The target is a GntR family transcriptional regulator from Burkholderiales.

Target sequence: MNTETRTFSSNPQFPATAEEEAYAYVVYRIRMGTYKAGDRLIPEEIAAQINTSRMPVREAFRRLASEGLVVIRPNRGAVVRGLDVDEMEVVFGMRGVLEGLAARMALPRITPQHVDELTRLIDVMERAEPDGQQWVTAHRSFHEYLCQLCERQRLITQIAGLHTVVEPHMRMWLELAYKPKTSRDDHMGLIDAIRGGDAAALEAVVREHIEATVPALRDWMTGET

Starting minibinder: MRSAKPNVDMSELTEKEKDRFEFKAFLAYDKYAHKPEVSDEEFNEIVKEMYKEFLKKVKKRRQ

Folding the sequences together gives this model.
């Protein structure tokens, strides 16, 4: 399949360096919502948890900060960066633009086998709907797969960071307020746009799909629902 | 279906050990989530084998 887009720095059991392991661990905890906005990340505690020294953890914090996931505080380690509702809307806007572009660029590379895999990932989302946490994971897998087909690593990396930033909020939203009803018809609409073969049309459909979440998310975050 | 949450009985692990294994399972999920050549059953077996090896190491450290 798409082996050229994998990083050489990651072995799923053994990341290549202690810094890479610390980075992956913090990203994992943020994505799963166990590290919440405002949480203080203590290098010594993380180092103990993943069985490394504190210096690779501090190096990972610098990378995380450059990606907008934490804020480094002198003598306080790092703090998980939070988003208010206005910033969340901006992040979804950025996702819409960037993921639309990625889909547009991916279209000439999409094969029937890629469409089959996208459809399988939609099926995974549908089966995950009773469990919102599994759904968020499956939903991200679908969009990341589509994005990766553009084969533009800088774009792929930027989009992944935006997903990581919003993922804890989506997990909380789905657990507390929203039951996914969605999502097969919505995501099959993206498949239909791919089959239509018009790159600009696909870009617009992907952007609209992502932006369609914003009204409900804003209502949830402001307490209006 | 494949899941980021491992489908194994972790009752023998402490909470710290569960967190470490769940992290490893998440990395495996991230690697295999997009690979149609690996079936859901094969993925689940990979996770089960990872758990067996993890548990063996944990029990050795407890001695």
């Amino acid at each position: 399949m798409n082996t050229e887009t994998r990083t050489f720095s990651s072995n799923p059991q053994f990341p290549a360096t202690a810094e890479e392991e610390a980075y992956a661990y913090v990203v994992y905890r943020i994505r799963m919502g166990t590290y919440k906005a405002g949480d203080r990340l203590i290098p010594e505690e993380i180092a103990a948890q993943i069985n490394t020294s504190r210096m690779p953890v501090r190096e990972a914090f610098r990378r995380l900060a450059s990606e907008g996931l934490v804020v480094i505080r002198p003598n306080r380690g790092a703090v998980v960066r939070g988003l208010d509702v206005d910033e969340m809307e901006v992040v979804f806007g950025m996702r819409g633009v960037l993921e639309g572009l990625a889909a547009r660029m991916a279209l000439p590379r999409i094969t029937p086998q890629h469409v089959d895999e996208l459809t399988r990932l939609i099926d995974v989302m549908e089966r995950a709907e009773p469990d919102g946490q599994q759904w968020v994971t499956a939903h991200r897998s679908f969009h990341e797969y589509l994005c990766q087909l553009c084969e533009r690593q800088r774009l792929i990396t930027q989009i992944a960071g935006l997903h990581t930033v919003v993922e804890p909020h989506m997990r909380m939203w789905l657990e507390l307020a929203y039951k996914p009803k969605t999502s097969r018809d919505d995501h099959m609409g993206l498949i239909d746009a791919i089959r239509g073969g018009d790159a600009a049309a696909l870009e617009a459909v992907v952007r609209e799909h992502i932006e369609a979440t914003v009204p409900a998310l804003r209502d949830w975050m402001t307490g209006e629902t | 279906m494949r899941s980021a949450k491992p489908n194994v009985d972790m009752s023998e692990l402490t909470e710290k050990e569960k967190d470490r294994f769940e992290f490893k399972a998440f990395l495996a999920y991230d690697k295999y989530a997009h690979k149609p050549e690996v079936s859901d059953e094969e993925f689940n077996e990979i996770v089960k084998e990872m758990y067996k090896e993890f548990l063996k190491k944990v029990k050795k450290r407890r001695q």

All structures and binding effects described here are computed predictions, not laboratory measurements.

The first candidate carries the swap H34E and is predicted to bind worse than the starting design, which remains the template, the best design so far. Binder H34, in helix 1, rests against target Y145. Glutamate may be a poor substitute for a ring beside this tyrosine, but the candidate cannot be placed reliably on the target, so its contacts are unknown.

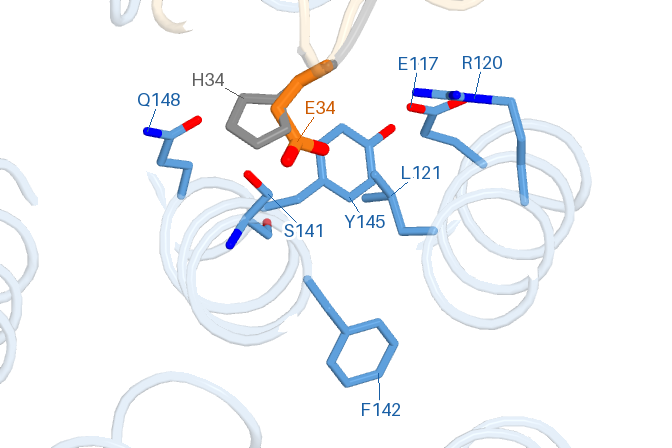
H34E overlaid on the template's pose near target S141, Y145 and Q148, with the old side chain gray, the new one orange and target residues blue. In every panel, a dashed line is a polar contact in that particular model; the text follows the consensus of the predictions, so the two can differ.

K57R+R61Q, in helix 2, is predicted to be neutral. Neither lysine nor arginine at binder position 57 engages the target consistently, and glutamine at 61 gives up only a glancing contact with target N51. The template is unchanged.

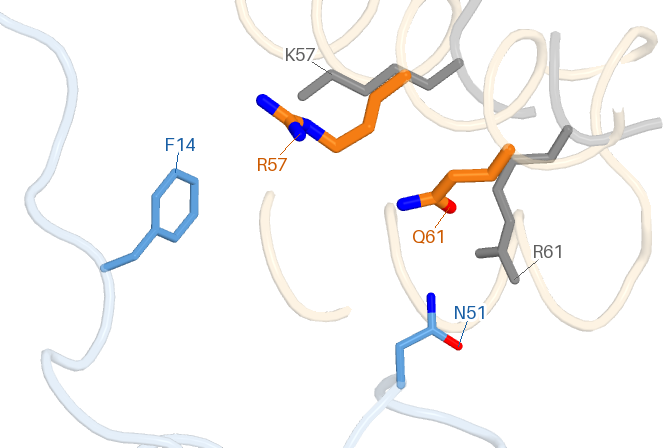
K57R+R61Q, with target F14 and N51.

With A33I+R61A, the modelled interaction gets much stronger, and this candidate becomes the template. In helix 1, binder I33 keeps alanine's backbone hydrogen bond to target R120 and adds packing against target L121 and S141. Binder A61 no longer grazes target N51. The larger nonpolar side chain at 33 plausibly helps, although the paired swaps prevent assigning credit.

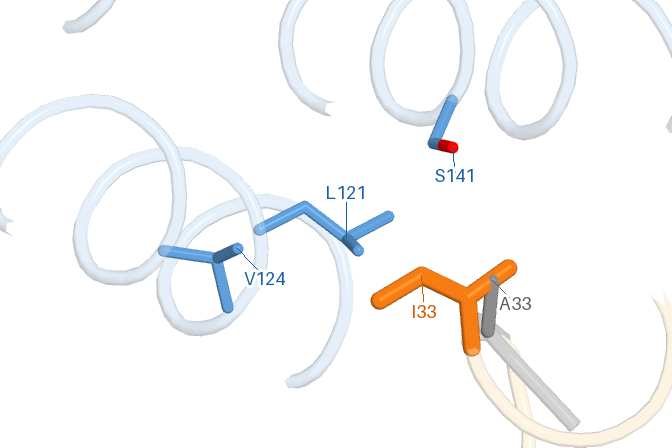
A33I, with target L121, V124 and S141.

R20Y increases predicted affinity and is carried forward. The binder's arginine, in helix 1, lies against target Q49 and hydrogen-bonds to N51. Tyrosine instead packs against target E21 and I50 and hydrogen-bonds to E21, while binder K24 gains a salt bridge to the same glutamate. A ring tipped with a hydroxyl seems to suit this partly nonpolar, partly charged patch.

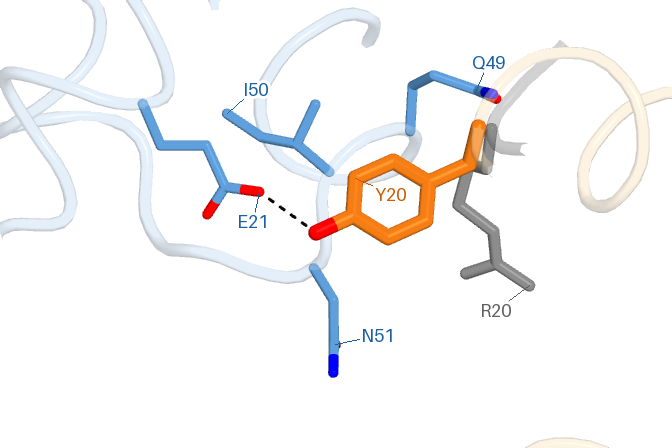
R20Y, with target E21, Q49, I50 and N51.

The D19K+H34N candidate is far less likely to bind, by the model, and is dropped. Binder D19, in helix 1, forms a salt bridge with target R29 and hydrogen bonds with Y25 and Q49. Lysine reverses the charge and only brushes Q49. Binder N34 still lies against target Y145 and Q148 but lacks the histidine's hydrogen bond to Q148, and the binder shifts. Either loss could contribute.

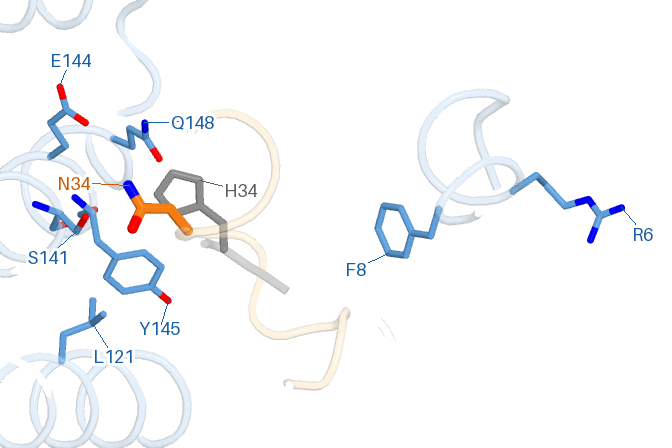
H34N, with target S141, Y145 and Q148.

F23K+D30L is predicted to be strongly deleterious, so the template stands. Both swaps lie in helix 1, where binder F23 nestles among target E21, A24, Y25 and Y28, and binder D30 sits near the like charge of target E144. No dependable bound structure emerges. The cost of putting a charge in the phenylalanine's place may outweigh any relief of repulsion.

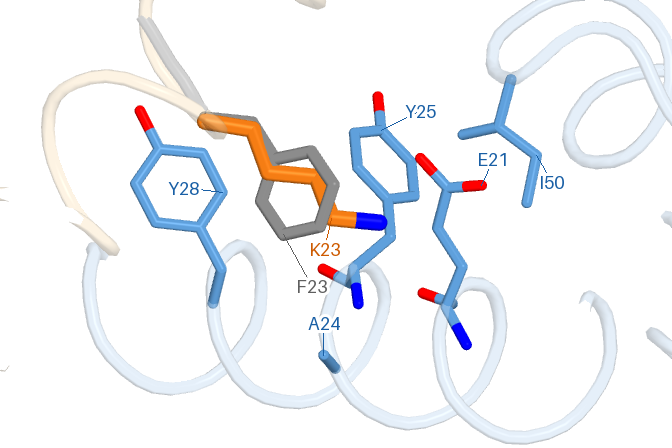
F23K overlaid on the template's pose, with target E21, A24, Y25 and Y28.

For F23W+L27A, predicted affinity decreases, and neither swap is kept. Binder W23 retains the phenylalanine's partners and also reaches target I50, whereas alanine at 27, a helical turn away, loses the leucine's contact with target P15. The binder repositions, bringing its P36 against target R120 and taking its R2 away from that like charge. The bulkier ring, the lost leucine or both may be responsible.

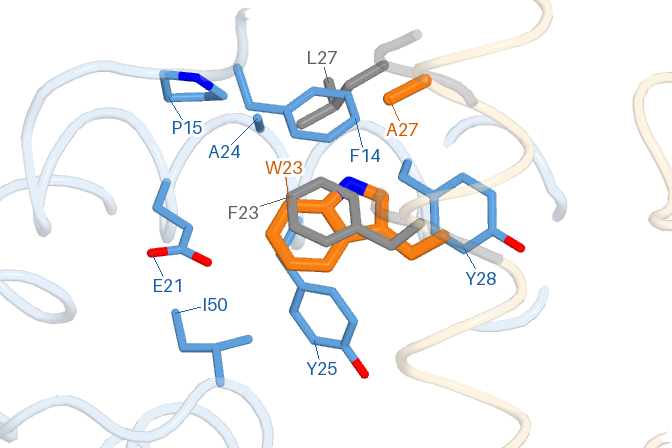
F23W+L27A, with target P15, Y25, Y28 and I50.

L27E+A28V leaves the modelled interaction about as strong as before and is not adopted. Binder E27 gives up target P15 and merely skims A24, binder V28 loses the alanine's faint contact with target F14, and the binder moves. Leucine at 27 thus appears dispensable, at least in this pairing.

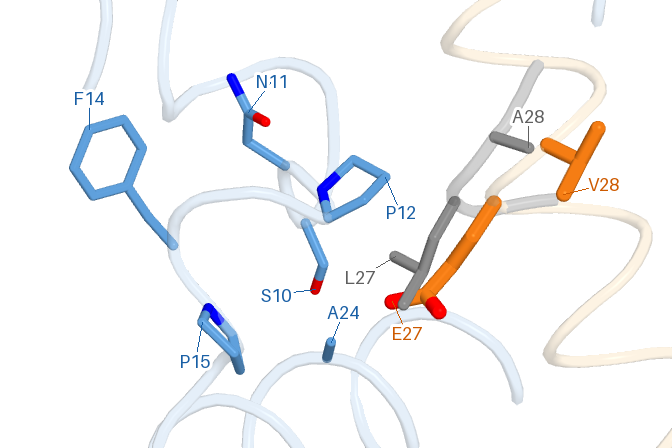
L27E+A28V, with target F14, P15 and A24.

The L27E+I33L candidate is predicted to bind worse and is set aside. Contact with target P15 is again lost. Binder L33 touches target S141 and makes a backbone hydrogen bond to R120, but lacks the isoleucine's packing against L121. Since L27E is tolerated alongside A28V, leucine's different branching may matter, though it is not tested alone.

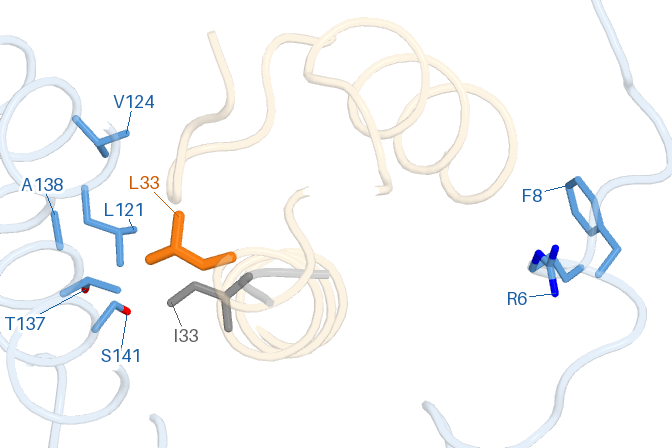
I33L, with target L121, V124 and S141.

The reversion I33A is predicted to be neutral, and the template keeps isoleucine. Alanine only grazes target E117, R120, L121 and S141. Meanwhile, binder K24 gains packing against target F14, and binder H34 hydrogen-bonds to the backbone of target S141, perhaps in compensation. The earlier gain from A33I+R61A therefore cannot simply be assigned to isoleucine's bulk.

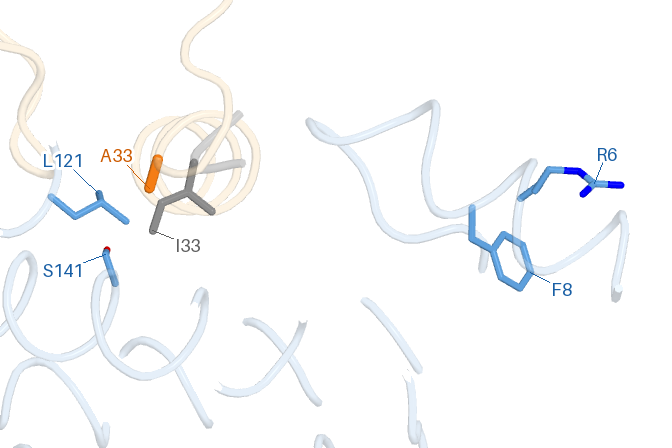
I33A, with target L121 and S141.

With Y20H+I33Q, the modelled interaction gets weaker, and both swaps are discarded. Binder H20 stays against target I50 and hydrogen-bonds to the backbone of Q49, but loses E21. Binder Q33 trades packing against target L121 for hydrogen bonds to S141 and E144, and the pose changes. The new polar contacts apparently do not repay what is lost, possibly because polar groups must shed water to form them.

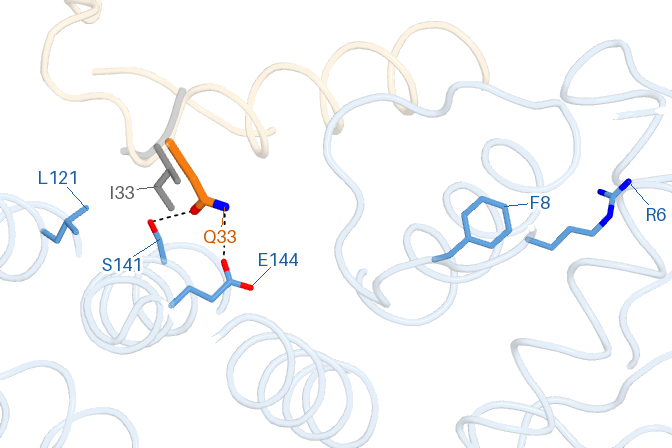
I33Q, with target L121, S141 and E144.

K16Q, in helix 1, leaves predicted affinity about the same. Glutamine preserves the backbone hydrogen bond to target Q49 and adds side-chain hydrogen bonding and packing with that residue. These additions bring no evident benefit, and the template retains lysine.

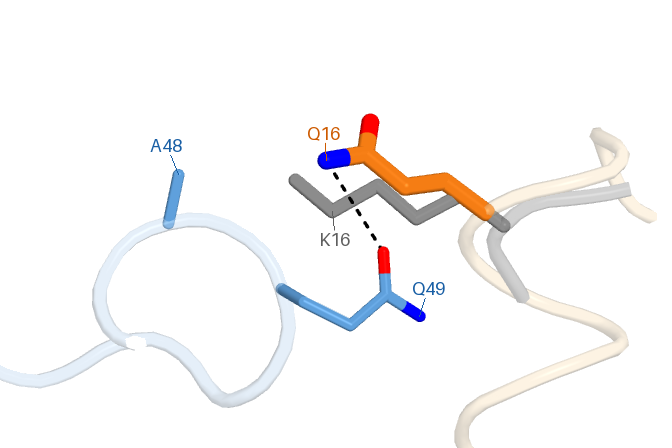
K16Q, with target A48 and Q49.

K24Y+F54Y is predicted to be beneficial and gives the new template. In helix 1, binder Y24 replaces the salt bridge to target E21 with a hydrogen bond and packs against target F8, F14, P15 and E21. In helix 2, binder Y54 meets target F8, where phenylalanine has no lasting target contact. Binder F21 also reaches F8. This aromatic cluster probably buries more nonpolar surface, but the share of each swap is unresolved.

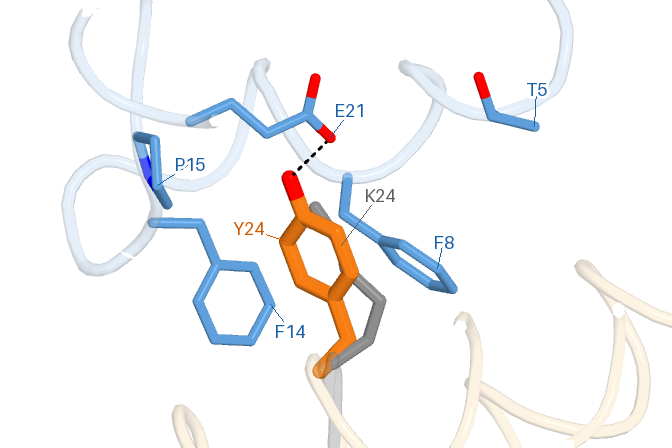
K24Y, with target F8, F14, P15 and E21.

The A61R candidate is about as likely to bind as the template, by the model, so alanine stays. The restored arginine lightly touches target N51. Binder Y20 gains a hydrogen bond to target T7, while binder F21 and Y54 lose target F8. This suggests that position 61 matters little here and that those F8 contacts are not essential.

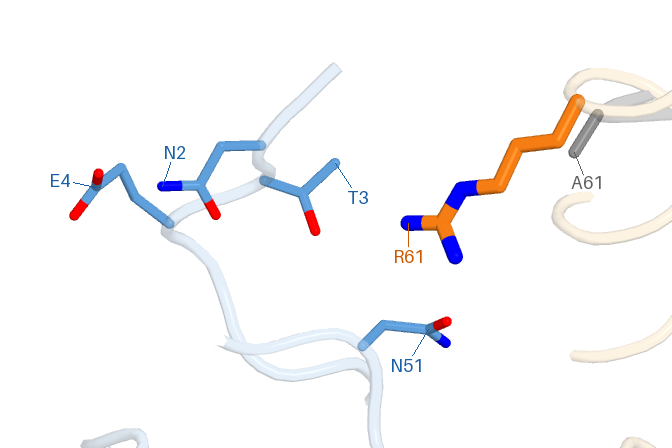
A61R, with target E4 and N51.

Y29D weakens the modelled interaction and is not kept. The binder's tyrosine, in helix 1, leans on target T137, which the short, charged aspartate scarcely reaches. Binder Y20 picks up contact with target F8, but this seemingly does not make up for the missing ring.

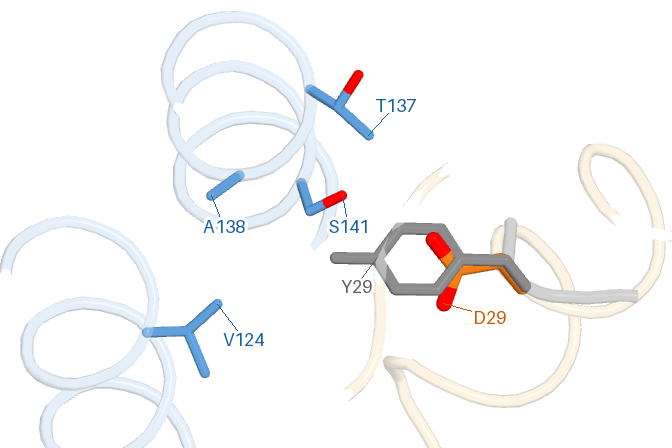
Y29D, with target V124, T137 and A138.

Predicted affinity decreases with K16L+H34L, leaving the template in place. Binder L16 keeps the packing and backbone hydrogen bond with target Q49 but cannot make the lysine's hydrogen bonds to target N51 and the A48 backbone. Binder L34 holds target Y145 but loses S141. Elsewhere, binder E53 meets target F8, and binder D19 stops packing against target Y25. Removing polar groups at either swapped position may contribute.

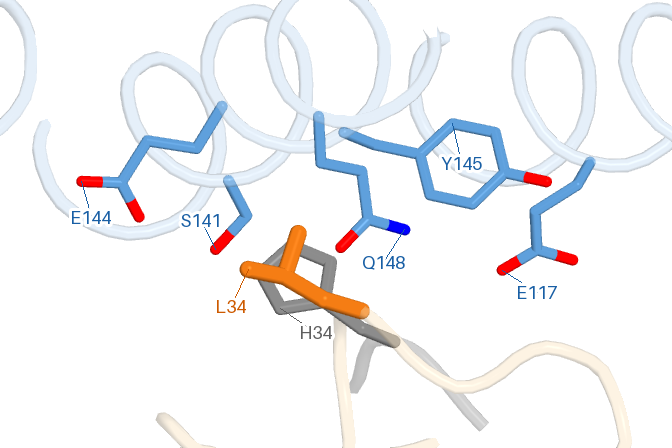
H34L, with target S141, Y145 and Q148.

The best design overall carries R20Y+K24Y+A33I+F54Y+R61A and is predicted to bind far better than the start, with a confidently modelled interface.

Final sequence: MRSAKPNVDMSELTEKEKDYFEFYAFLAYDKYIHKPEVSDEEFNEIVKEMYKEYLKKVKKARQ

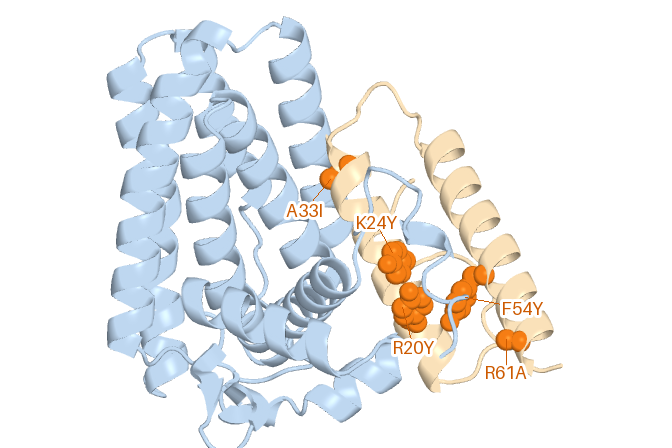
The final complex, with the target pale blue, the binder pale orange and side chains that differ from the start as orange spheres.

Against this target, the predictions favor a binder whose helix 1 presents an aromatic face. Tyrosines at binder positions 20 and 24 both hydrogen-bond to target E21, with the first covering target I50 and the second F8, F14 and P15. Only the gain at 20 is shown by a single swap. Binder Y29 is preferred over aspartate beside target T137, and binder F23 appears well matched to target A24, Y25 and Y28. Binder F26, never varied, lies against target Y28, R31 and M32.

Around this face, the predictions favor retaining the binder's polar residues: acidic D19 opposite target R29, H34 against target Y145, and a hydrogen-bonding lysine or glutamine at 16. Binder position 33 accepts isoleucine or alanine, while 57 and 61 appear tolerant. The swaps to avoid are acids at 29 or 34 and, on the less certain evidence of pairs, leucine at 16, lysine at 19, histidine at 20, lysine or tryptophan at 23, leucine or glutamine at 33, and asparagine or leucine at 34.